Reading a minibinder interface on a DUF2247 family protein

The binder covers a surface of helices and loops on a DUF2247 family protein from Priestia, where aliphatic and aromatic side chains lie among glutamates and exposed backbone groups. It is a 64-residue minibinder that meets this surface with two helices.

Target sequence: MKYSIEVLKQQNIPYSWDTLYVGLEIGVIDYKDLMHYAIEYLEVVPDVEDTNILELAWGFEETNDKRVLIGMLKECNMEEILQEGDKFEGETRKWRYGILESLKKSYRDDVSTLLKAVAEVYADCQYPSEMKSFIYYLPPDDEYCPEKHSDIENTNRLVLNLNSFLEREKNYFKTS

Starting binder: MTNAELVRNMKVLEELLKDPNGKPLPSEKRRKLKRKAQEIIEEGDGDVEAIAEKIKAAAREVAA

This is the structural model for those sequences.
């Protein structure tokens, strides 16, 4: 599923070229988000002469190729980020939170669709252990026994776990 | 043209890449208009308002 930098804006989460790089790597954004960020960057850094930043700002559809876009990003004051490093995980955490909040808002009246979309975010974010308690196809990690409860009760538990997770993430970003 | 003036014209262009209902124009028309706008800006004939008017005129031509 593709999202946009708006999911971060709506949560007042700061983002940078590193955030865009990670969003591209995990597959949650495309060239349009790089275009919008490049335009924002040009507004606040008036002396930019980098032709890659200018080309990203034009946002030609022909550049919508992950390898091409990553090559252009390396010219954009990006830190080197290893996929297994703490920086990569920290930027992924921003996307995970922003996207999940957006999904909760969009599907508040359709819990079945919400939980399916949340499971896709789980895969996109490389299966973080922190999400396991609200993934509908995973077994519980505690003593809860789904076979002893109704489908409605099981669904409500997953939503409660999701809401608890989002509240903890919200508090994390407030104190960071 | 300053980066601030460039950004103003890019924002004008972004609105012109949509039809009256807010739906994006077809891909080939968007590409053509972006290239025309790029050429107009590189020529730099006039102030930022004159350049914006040239971009708007190019948009009407592409939509025809």
């Amino acid at each position: 599923m593709k999202y946009s930098i708006e999911v971060l804006k709506q949560q007042n989460i700061p983002y940078s070229w590193d955030t865009l790089y990670v969003g591209l790597e995990i597959g949650v954004i495309d060239y349009k988000d790089l275009m919008h960020y490049a335009i924002e960057y040009l507004e606040v850094v008036p002396d930019v002469e980098d032709t890659n930043i200018l080309e990203l700002a034009w946002g030609f559809e022909e550049t919508n190729d992950k390898r091409v876009l990553i090559g252009m990003l390396k010219e954009c004051n990006m830190e080197e980020i290893l996929q297994e490093g703490d920086k990569f995980e920290g930027e992924t955490r921003k996307w995970r939170y922003g996207i999940l909040e957006s999904l909760k808002k969009s599907y508040r009246d359709d819990v079945s669709t919400l939980l399916k979309a949340v499971a896709e975010v789980y895969a996109d974010c490389q299966y973080p252990s922190e999400m396991k308690s609200f993934i509908y196809y995973l077994p519980p990690d505690d003593e809860y026994c789904p076979e002893k409860h109704s489908d409605i009760e099981n669904t409500n538990r997953l939503v409660l776990n999701l809401n608890s997770f989002l509240e903890r993430e919200k508090n994390y970003f407030k104190t960071s | 043209m300053t980066n601030a003036e460039l950004v103003r014209n890019m924002k004008v262009l972004e609105e012109l890449l949509k039809d009256p209902n807010g739906k994006p124009l077809p891909s080939e028309k968007r590409r053509k208009l972006k290239r025309k706008a790029q050429e107009i800006i590189e020529e730099g004939d006039g102030d930022v308002e004159a350049i914006a008017e040239k971009i708007k005129a190019a948009a009407r031509e592409v939509a025809a």

All structures and binding outcomes here are computational estimates, and none has been measured. Each variant is made from, and compared with, the template, meaning the best design so far. Substitutions are always in the binder, and the residues they contact belong to the target.

What do N3H, R30F and R35Q do together? In helix 1, N3 hydrogen bonds to the backbone of target P46 and V48. In helix 2, R30 forms a salt bridge with target E61, and R35 lies against F60.

Prediction: The variant is far less likely to bind, and the model finds no reliable placement for it. Losing the salt bridge or crowding the target loop with histidine could each contribute.

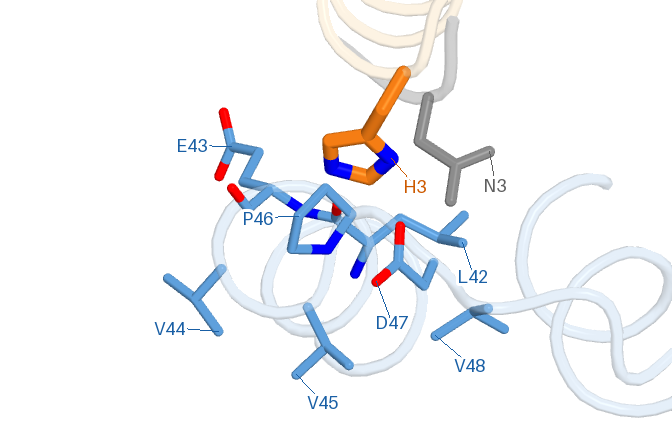
N3H, overlaid on the template's pose near target P46, D47 and V48, with the old side chain gray, the new one orange and target residues blue, as in all close-ups. Each close-up shows one of several predicted models, with close polar atoms joined by dashes; the discussion ignores those that don't recur across predictions.

How does the binder fare with V7A, R35Y and Q38K? V7, in helix 1, contacts target I39, L42 and E43. In helix 2, R35 touches F60, and Q38 rests on W58 and F60.

Prediction: It is predicted to bind better and becomes the template. A7 keeps L42 and E43, Y35 keeps F60 and adds a hydrogen bond to E62, and K38 lies on both aromatic rings. Binder N3 also gains L42, and K11 gains I39. Alanine may let helix 1 settle closer, though no substitution can be credited individually.

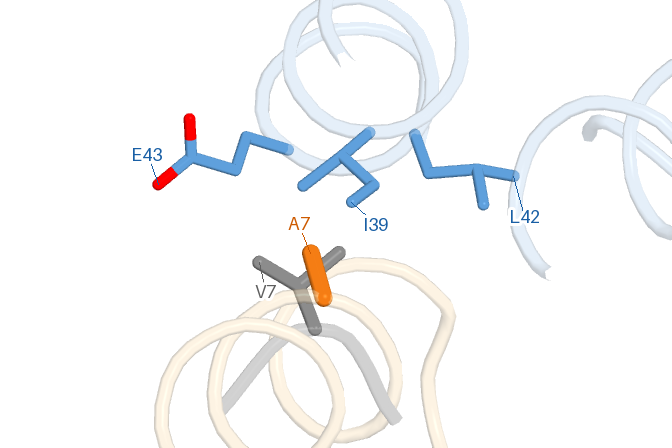
V7A beside target I39, L42 and E43.

What follows from K11H? This helix 1 lysine runs along target I39 and ends in a salt bridge with E43.

Prediction: Predicted binding is greatly reduced, with no dependable pose. Histidine is shorter and mostly uncharged, so it probably replaces neither the lysine's reach nor its pairing with the glutamate.

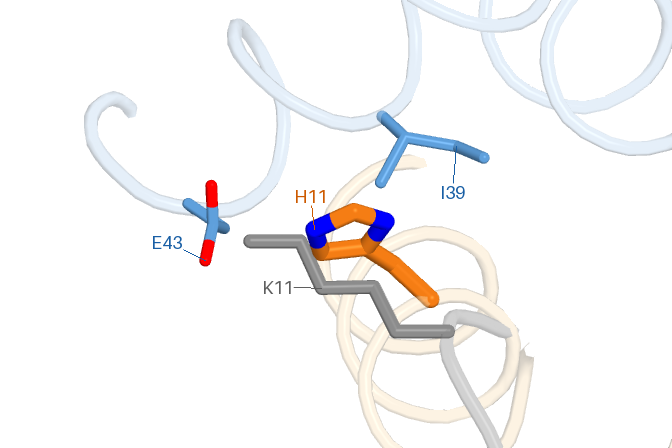
K11H, overlaid on the template's pose near target I39 and E43.

What is the effect of A4Y, M10V and I41L? In helix 1, A4 grazes target L42 and E43, while M10 contacts I39, A57 and W58. I41, in helix 2, also rests on W58.

Prediction: This combination is predicted to bind far worse, and its position on the target is uncertain. Valine may leave a gap where methionine reached, tyrosine may crowd helix 1, or leucine may fit W58 differently.

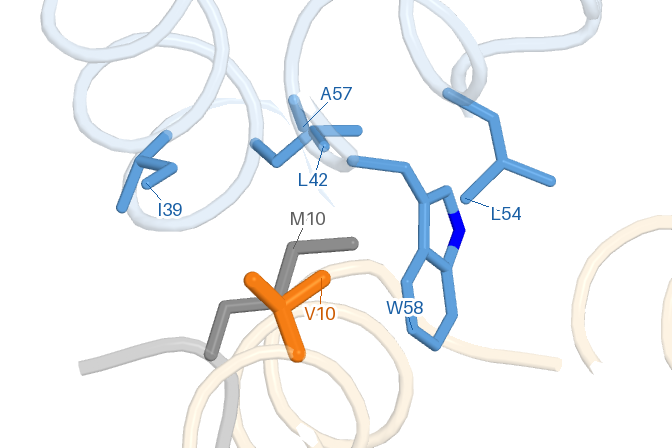
M10V among target I39, L42, L54, A57 and W58.

What happens when Y35R restores the original arginine? Y35 lies against target F60 and hydrogen bonds to E62.

Prediction: Predicted binding is essentially unchanged, and the template keeps Y35. Arginine still covers F60 but lacks the hydrogen bond, which therefore seems dispensable. The earlier gain probably owes more to V7A, Q38K or both.

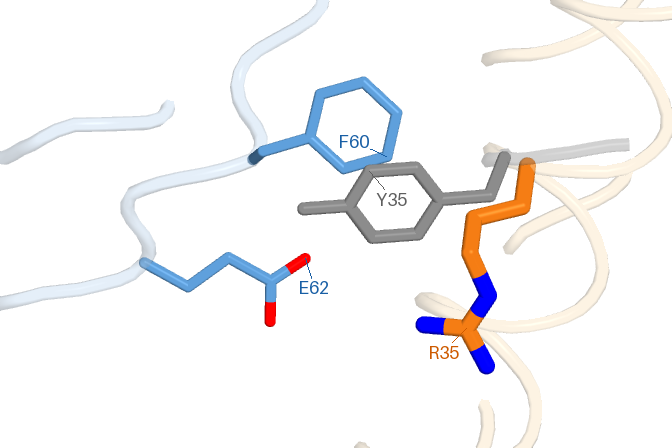
Y35R beside target F60 and E62.

How do T2S, A4E and K11I affect the binder? T2 is a loop residue with no lasting target contact, A4 brushes target L42 and E43, and K11 contacts I39 and pairs with E43.

Prediction: The variant is predicted to bind more weakly. S2 stays clear of the target, E4 remains peripheral, and I11 retains I39 but cannot form the salt bridge. That loss is a plausible cause, as is the new negative charge near E43.

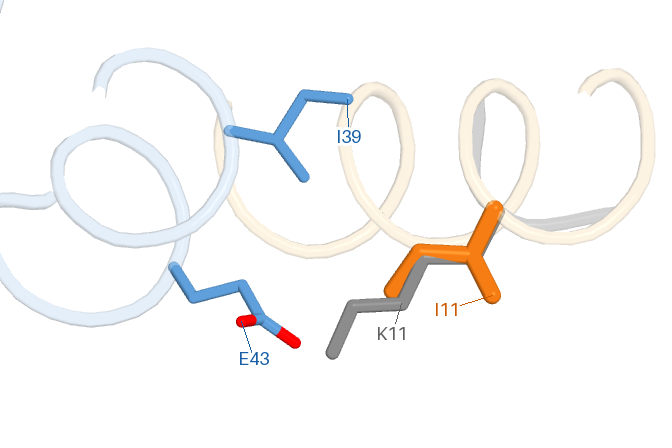
K11I beside target I39 and E43.

What does N3S do? N3 touches target L42 and P46 and hydrogen bonds to the backbone of P46 and V48.

Prediction: Predicted binding is improved, and S3 enters the template. Serine contacts L42 and V48 and hydrogen bonds to the backbone of D47 and V48. Binder A4 gains a backbone-to-backbone hydrogen bond with L42, and binder L6 now touches L42 too. The shorter polar side chain appears to draw the start of helix 1 closer while still satisfying the target loop.

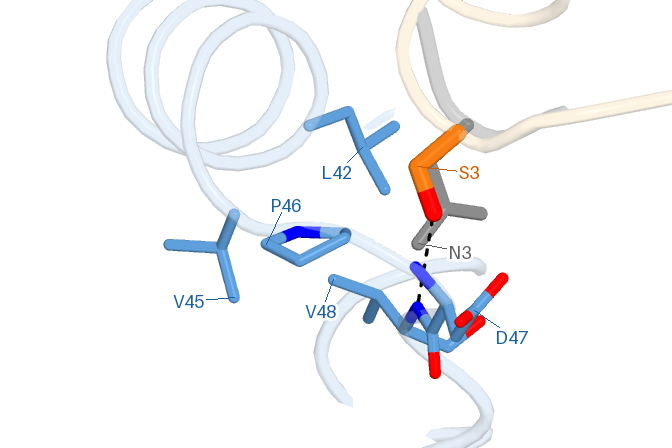
N3S near target L42, P46, D47 and V48.

What comes of R31K? R31, in helix 2, lies against target E62 and forms a salt bridge with it.

Prediction: The variant is about as likely to bind, by the model, and R31 is retained. Lysine only grazes E62, while binder Y35 hydrogen bonds to that glutamate. Either the salt bridge contributes little or the tyrosine compensates.

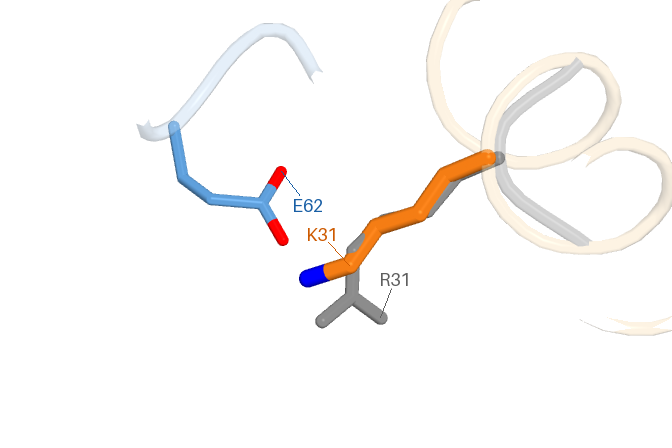
R31K beside target E62.

What about S3N with S27P and R30L? S3 hydrogen bonds to the target backbone at D47 and V48. In helix 2, S27 and R30 both engage target E61, through a hydrogen bond and a salt bridge respectively.

Prediction: Predicted binding falls sharply, and no convincing complex emerges. Earlier templates held their pose with N3, so suspicion falls mainly on removing both partners of E61, or on proline disturbing the helix.

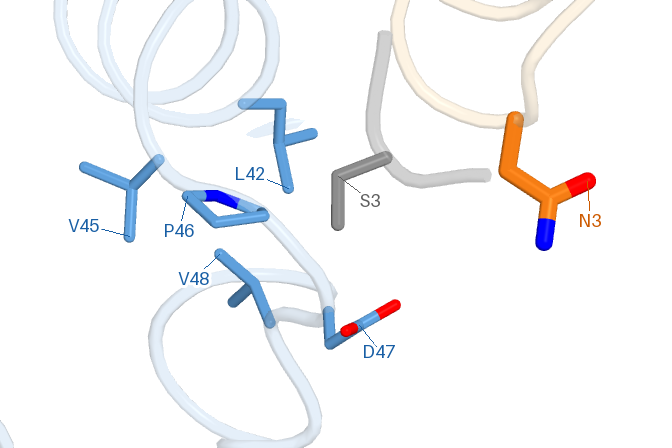
S3N, overlaid on the template's pose near target L42, P46, D47 and V48.

How does S3F alone fare? S3 sits against target L42 and V48, bonding to the loop backbone.

Prediction: The binder is much less likely to bind, by the model, which cannot place it with confidence. Phenylalanine has no side-chain hydrogen bond to offer and is probably too large for a site where serine outperforms asparagine.

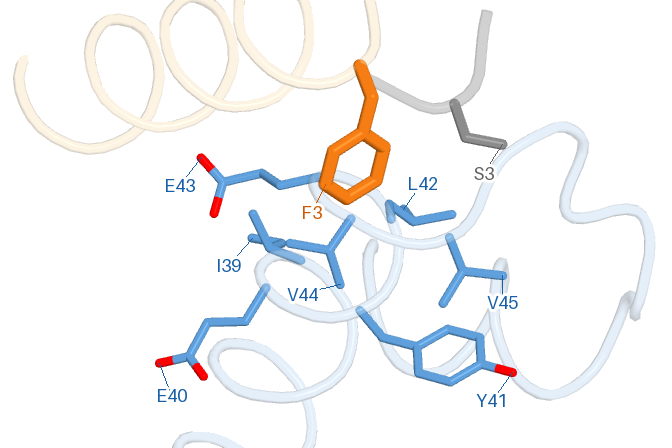
S3F, overlaid on the template's pose near target L42, E43, V44 and V45.

What results from A37I? The methyl group of A37, in helix 2, rests on target W58.

Prediction: The variant is predicted to bind far worse and has no settled pose. Although isoleucine is more hydrophobic, its branched bulk probably pushes into the tryptophan, which binder M10, L13, K38 and I41 already surround.

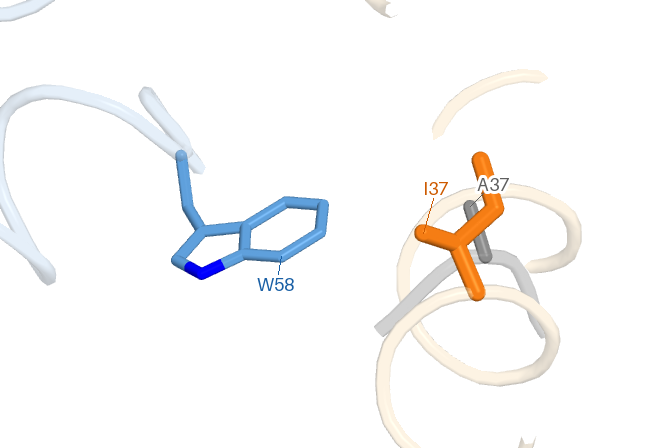
A37I, overlaid on the template's pose beside target W58.

What do R31M, A37S and K38F do to helix 2? R31 pairs with target E62, A37 touches W58, and K38 lies across W58 and F60.

Prediction: Predicted binding is greatly reduced, leaving the arrangement of the complex unresolved. The variant removes two positive charges facing an acidic surface and puts both a hydroxyl and a rigid ring beside W58. Their effects cannot be separated here.

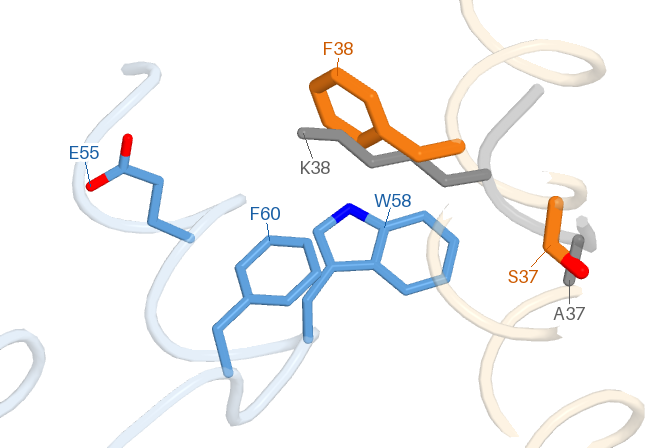
K38F and A37S near target E55, W58 and F60.

What is the outcome of K38H? The flexible chain of K38 contacts target W58 and F60.

Prediction: The variant is predicted to bind much more weakly. Histidine still touches both rings, but binder S27 loses its hydrogen bond to E61. These contacts hardly explain so large a drop. Lysine's charge may matter, since it can interact favorably with aromatic faces and with nearby target E55.

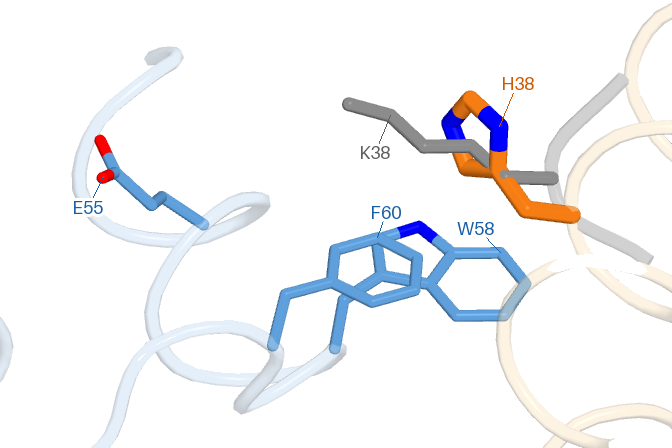
K38H near target E55, W58 and F60.

How do S3P, E14R and K38R combine? S3 bonds to the target backbone at D47 and V48, E14 in helix 1 hydrogen bonds to H36, and K38 covers W58 and F60.

Prediction: Together they are predicted to bind worse. P3 contacts L42 and P46 through V48 without hydrogen bonding, and R14 trades H36 for contact with M35. R38 keeps both rings and gains a salt bridge with E55. Binder L6 loses L42, and K34 loses its hydrogen bond to the W58 backbone. These losses seem to outweigh the new ion pair.

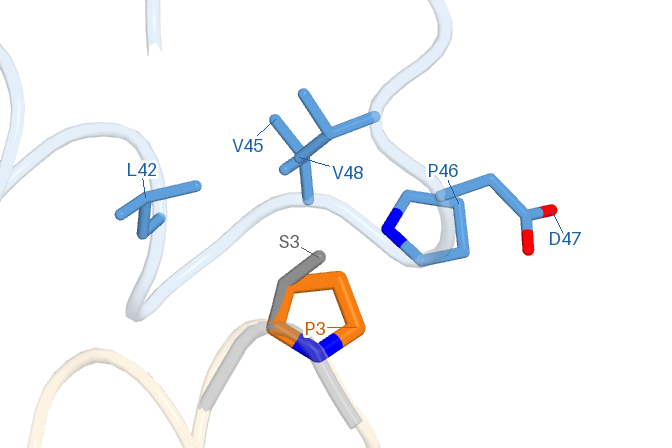
S3P near target L42, P46, D47 and V48.

What happens with M10T, R31N and Y35L? M10 spans target I39, A57 and W58, R31 pairs with E62, and Y35 rests on F60.

Prediction: This variant is far less likely to bind, and the model gives no trustworthy pose. Like valine, threonine may be too short to fill the space around position 10, but the other substitutions again prevent a firm assignment.

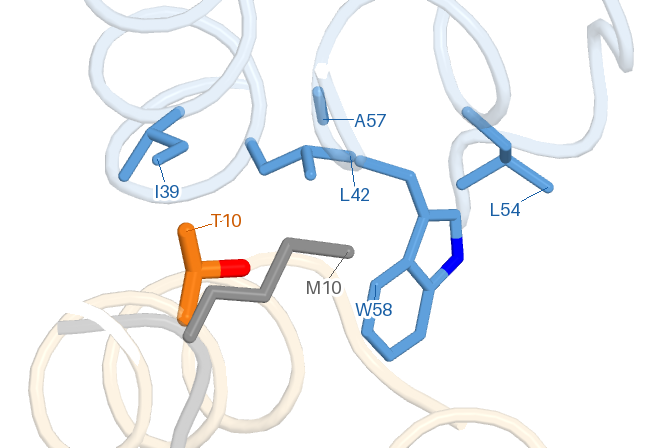
M10T, overlaid on the template's pose among target I39, L42, A57 and W58.

What does A7T change? A7 sits against target L42 and E43.

Prediction: Predicted binding drops steeply, with no well-defined complex. The similarly sized valine holds a pose in the starting design, so bulk alone is an incomplete explanation. Threonine may both crowd the closely seated helix and bury a hydroxyl without a partner.

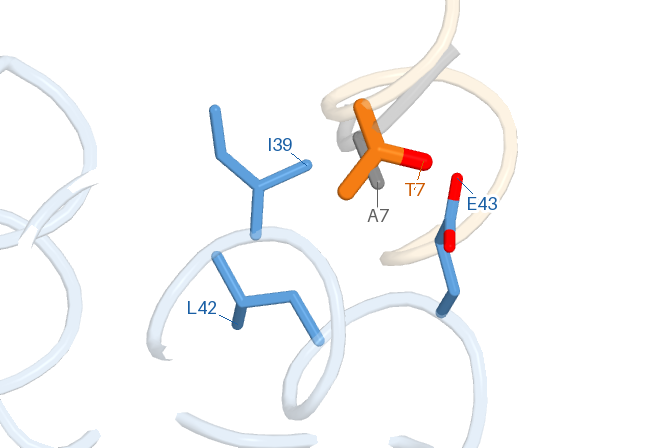
A7T beside target I39, L42 and E43.

What does K38F do by itself? K38 again starts out against target W58 and F60.

Prediction: It is predicted to bind far worse. Phenylalanine keeps both contacts, binder K11 gains packing on E43, and Y35 hydrogen bonds to E62, so the contacts do not account for the result. Together with K38H, it suggests that a flexible, charged chain suits this site better than a ring. K38F could also suffice to explain the earlier triple variant containing it.

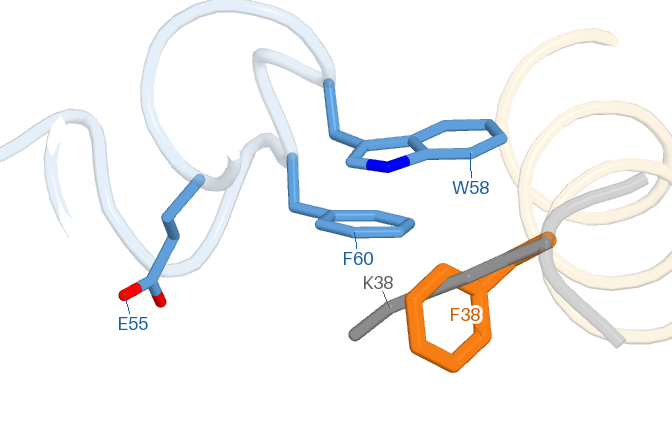
K38F near target E55, W58 and F60.

How does the binder respond to M10F, K34T and Y35W? M10 contacts target I39, A57 and W58. K34, in helix 2, hydrogen bonds to the backbone of W58 and G59, and both it and Y35 touch F60.

Prediction: Predicted binding is reduced. F10 keeps methionine's contacts and adds L42, while T34 and W35 both stay on F60. Binder K11 gains packing on E43, but L6 loses L42 and the backbone hydrogen bonds from position 34 disappear. Extra hydrophobic contact may not repay those losses.

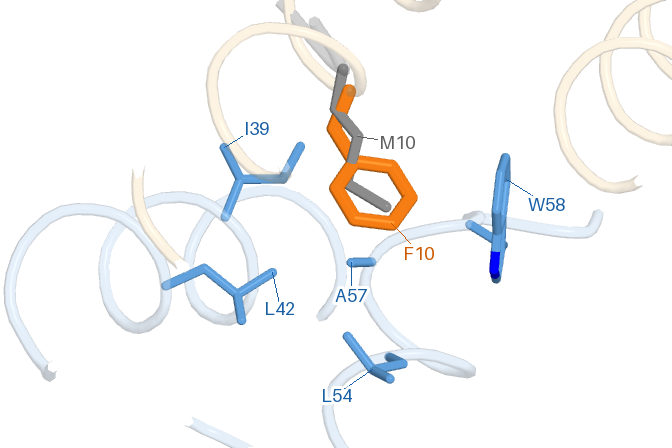
M10F among target I39, L42, L54, A57 and W58.

What follows from S3N, N9V and S27A? S3 bonds to the target backbone at D47 and V48, N9 in helix 1 has no persistent target contact, and S27 hydrogen bonds to E61.

Prediction: The variant is predicted to bind more weakly. N3 returns to the backbone of P46 and V48, and binder A4 and L6 lose their hold on L42, reversing the gains of N3S. V9 stays off the interface, A27 merely brushes E61, and binder K38 gains a salt bridge with E55. The reversal probably contributes, perhaps along with the lost bond to E61.

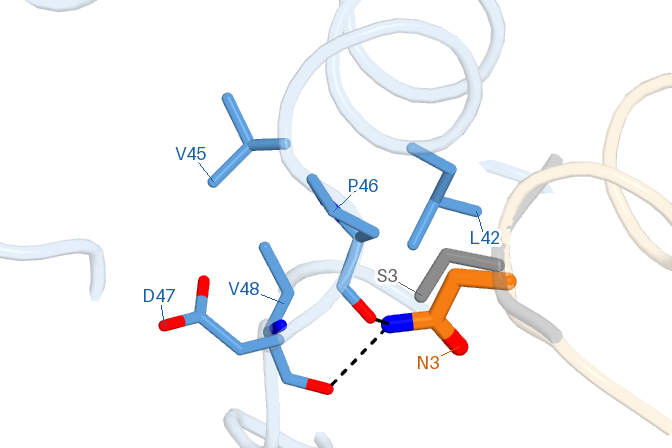
S3N near target L42, P46, D47 and V48.

The best design carries N3S, V7A, R35Y and Q38K. It has a confidently modelled interface and is predicted to bind far better than the starting binder.

Final binder: MTSAELARNMKVLEELLKDPNGKPLPSEKRRKLKYKAKEIIEEGDGDVEAIAEKIKAAAREVAA

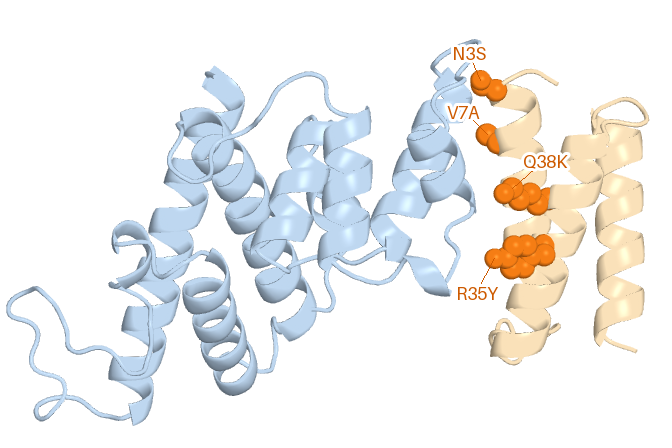
The final complex, with the target pale blue, the binder pale orange and side chains that differ from the start as orange spheres.

On helix 1, the predictions favor a close approach to target L42, with small, polar serine at binder position 3 for the loop backbone and alanine at 7. They favor lysine at 11, lying along target I39 and pairing with E43. Around target W58, the best design uses a long hydrophobic side chain at 10, L13 and I41 alongside, a small residue at 37 and lysine at 38.

Binder E14, S27, R30 and K34 supply polar contacts to target H36, E61 and the W58–G59 backbone. They seem worth keeping, although they were changed only in combinations. There is more latitude at 31, with arginine or lysine, and at 35, with tyrosine or arginine. The predictions argue most clearly against phenylalanine at 3, threonine at 7, histidine at 11, isoleucine at 37 and either histidine or phenylalanine at 38.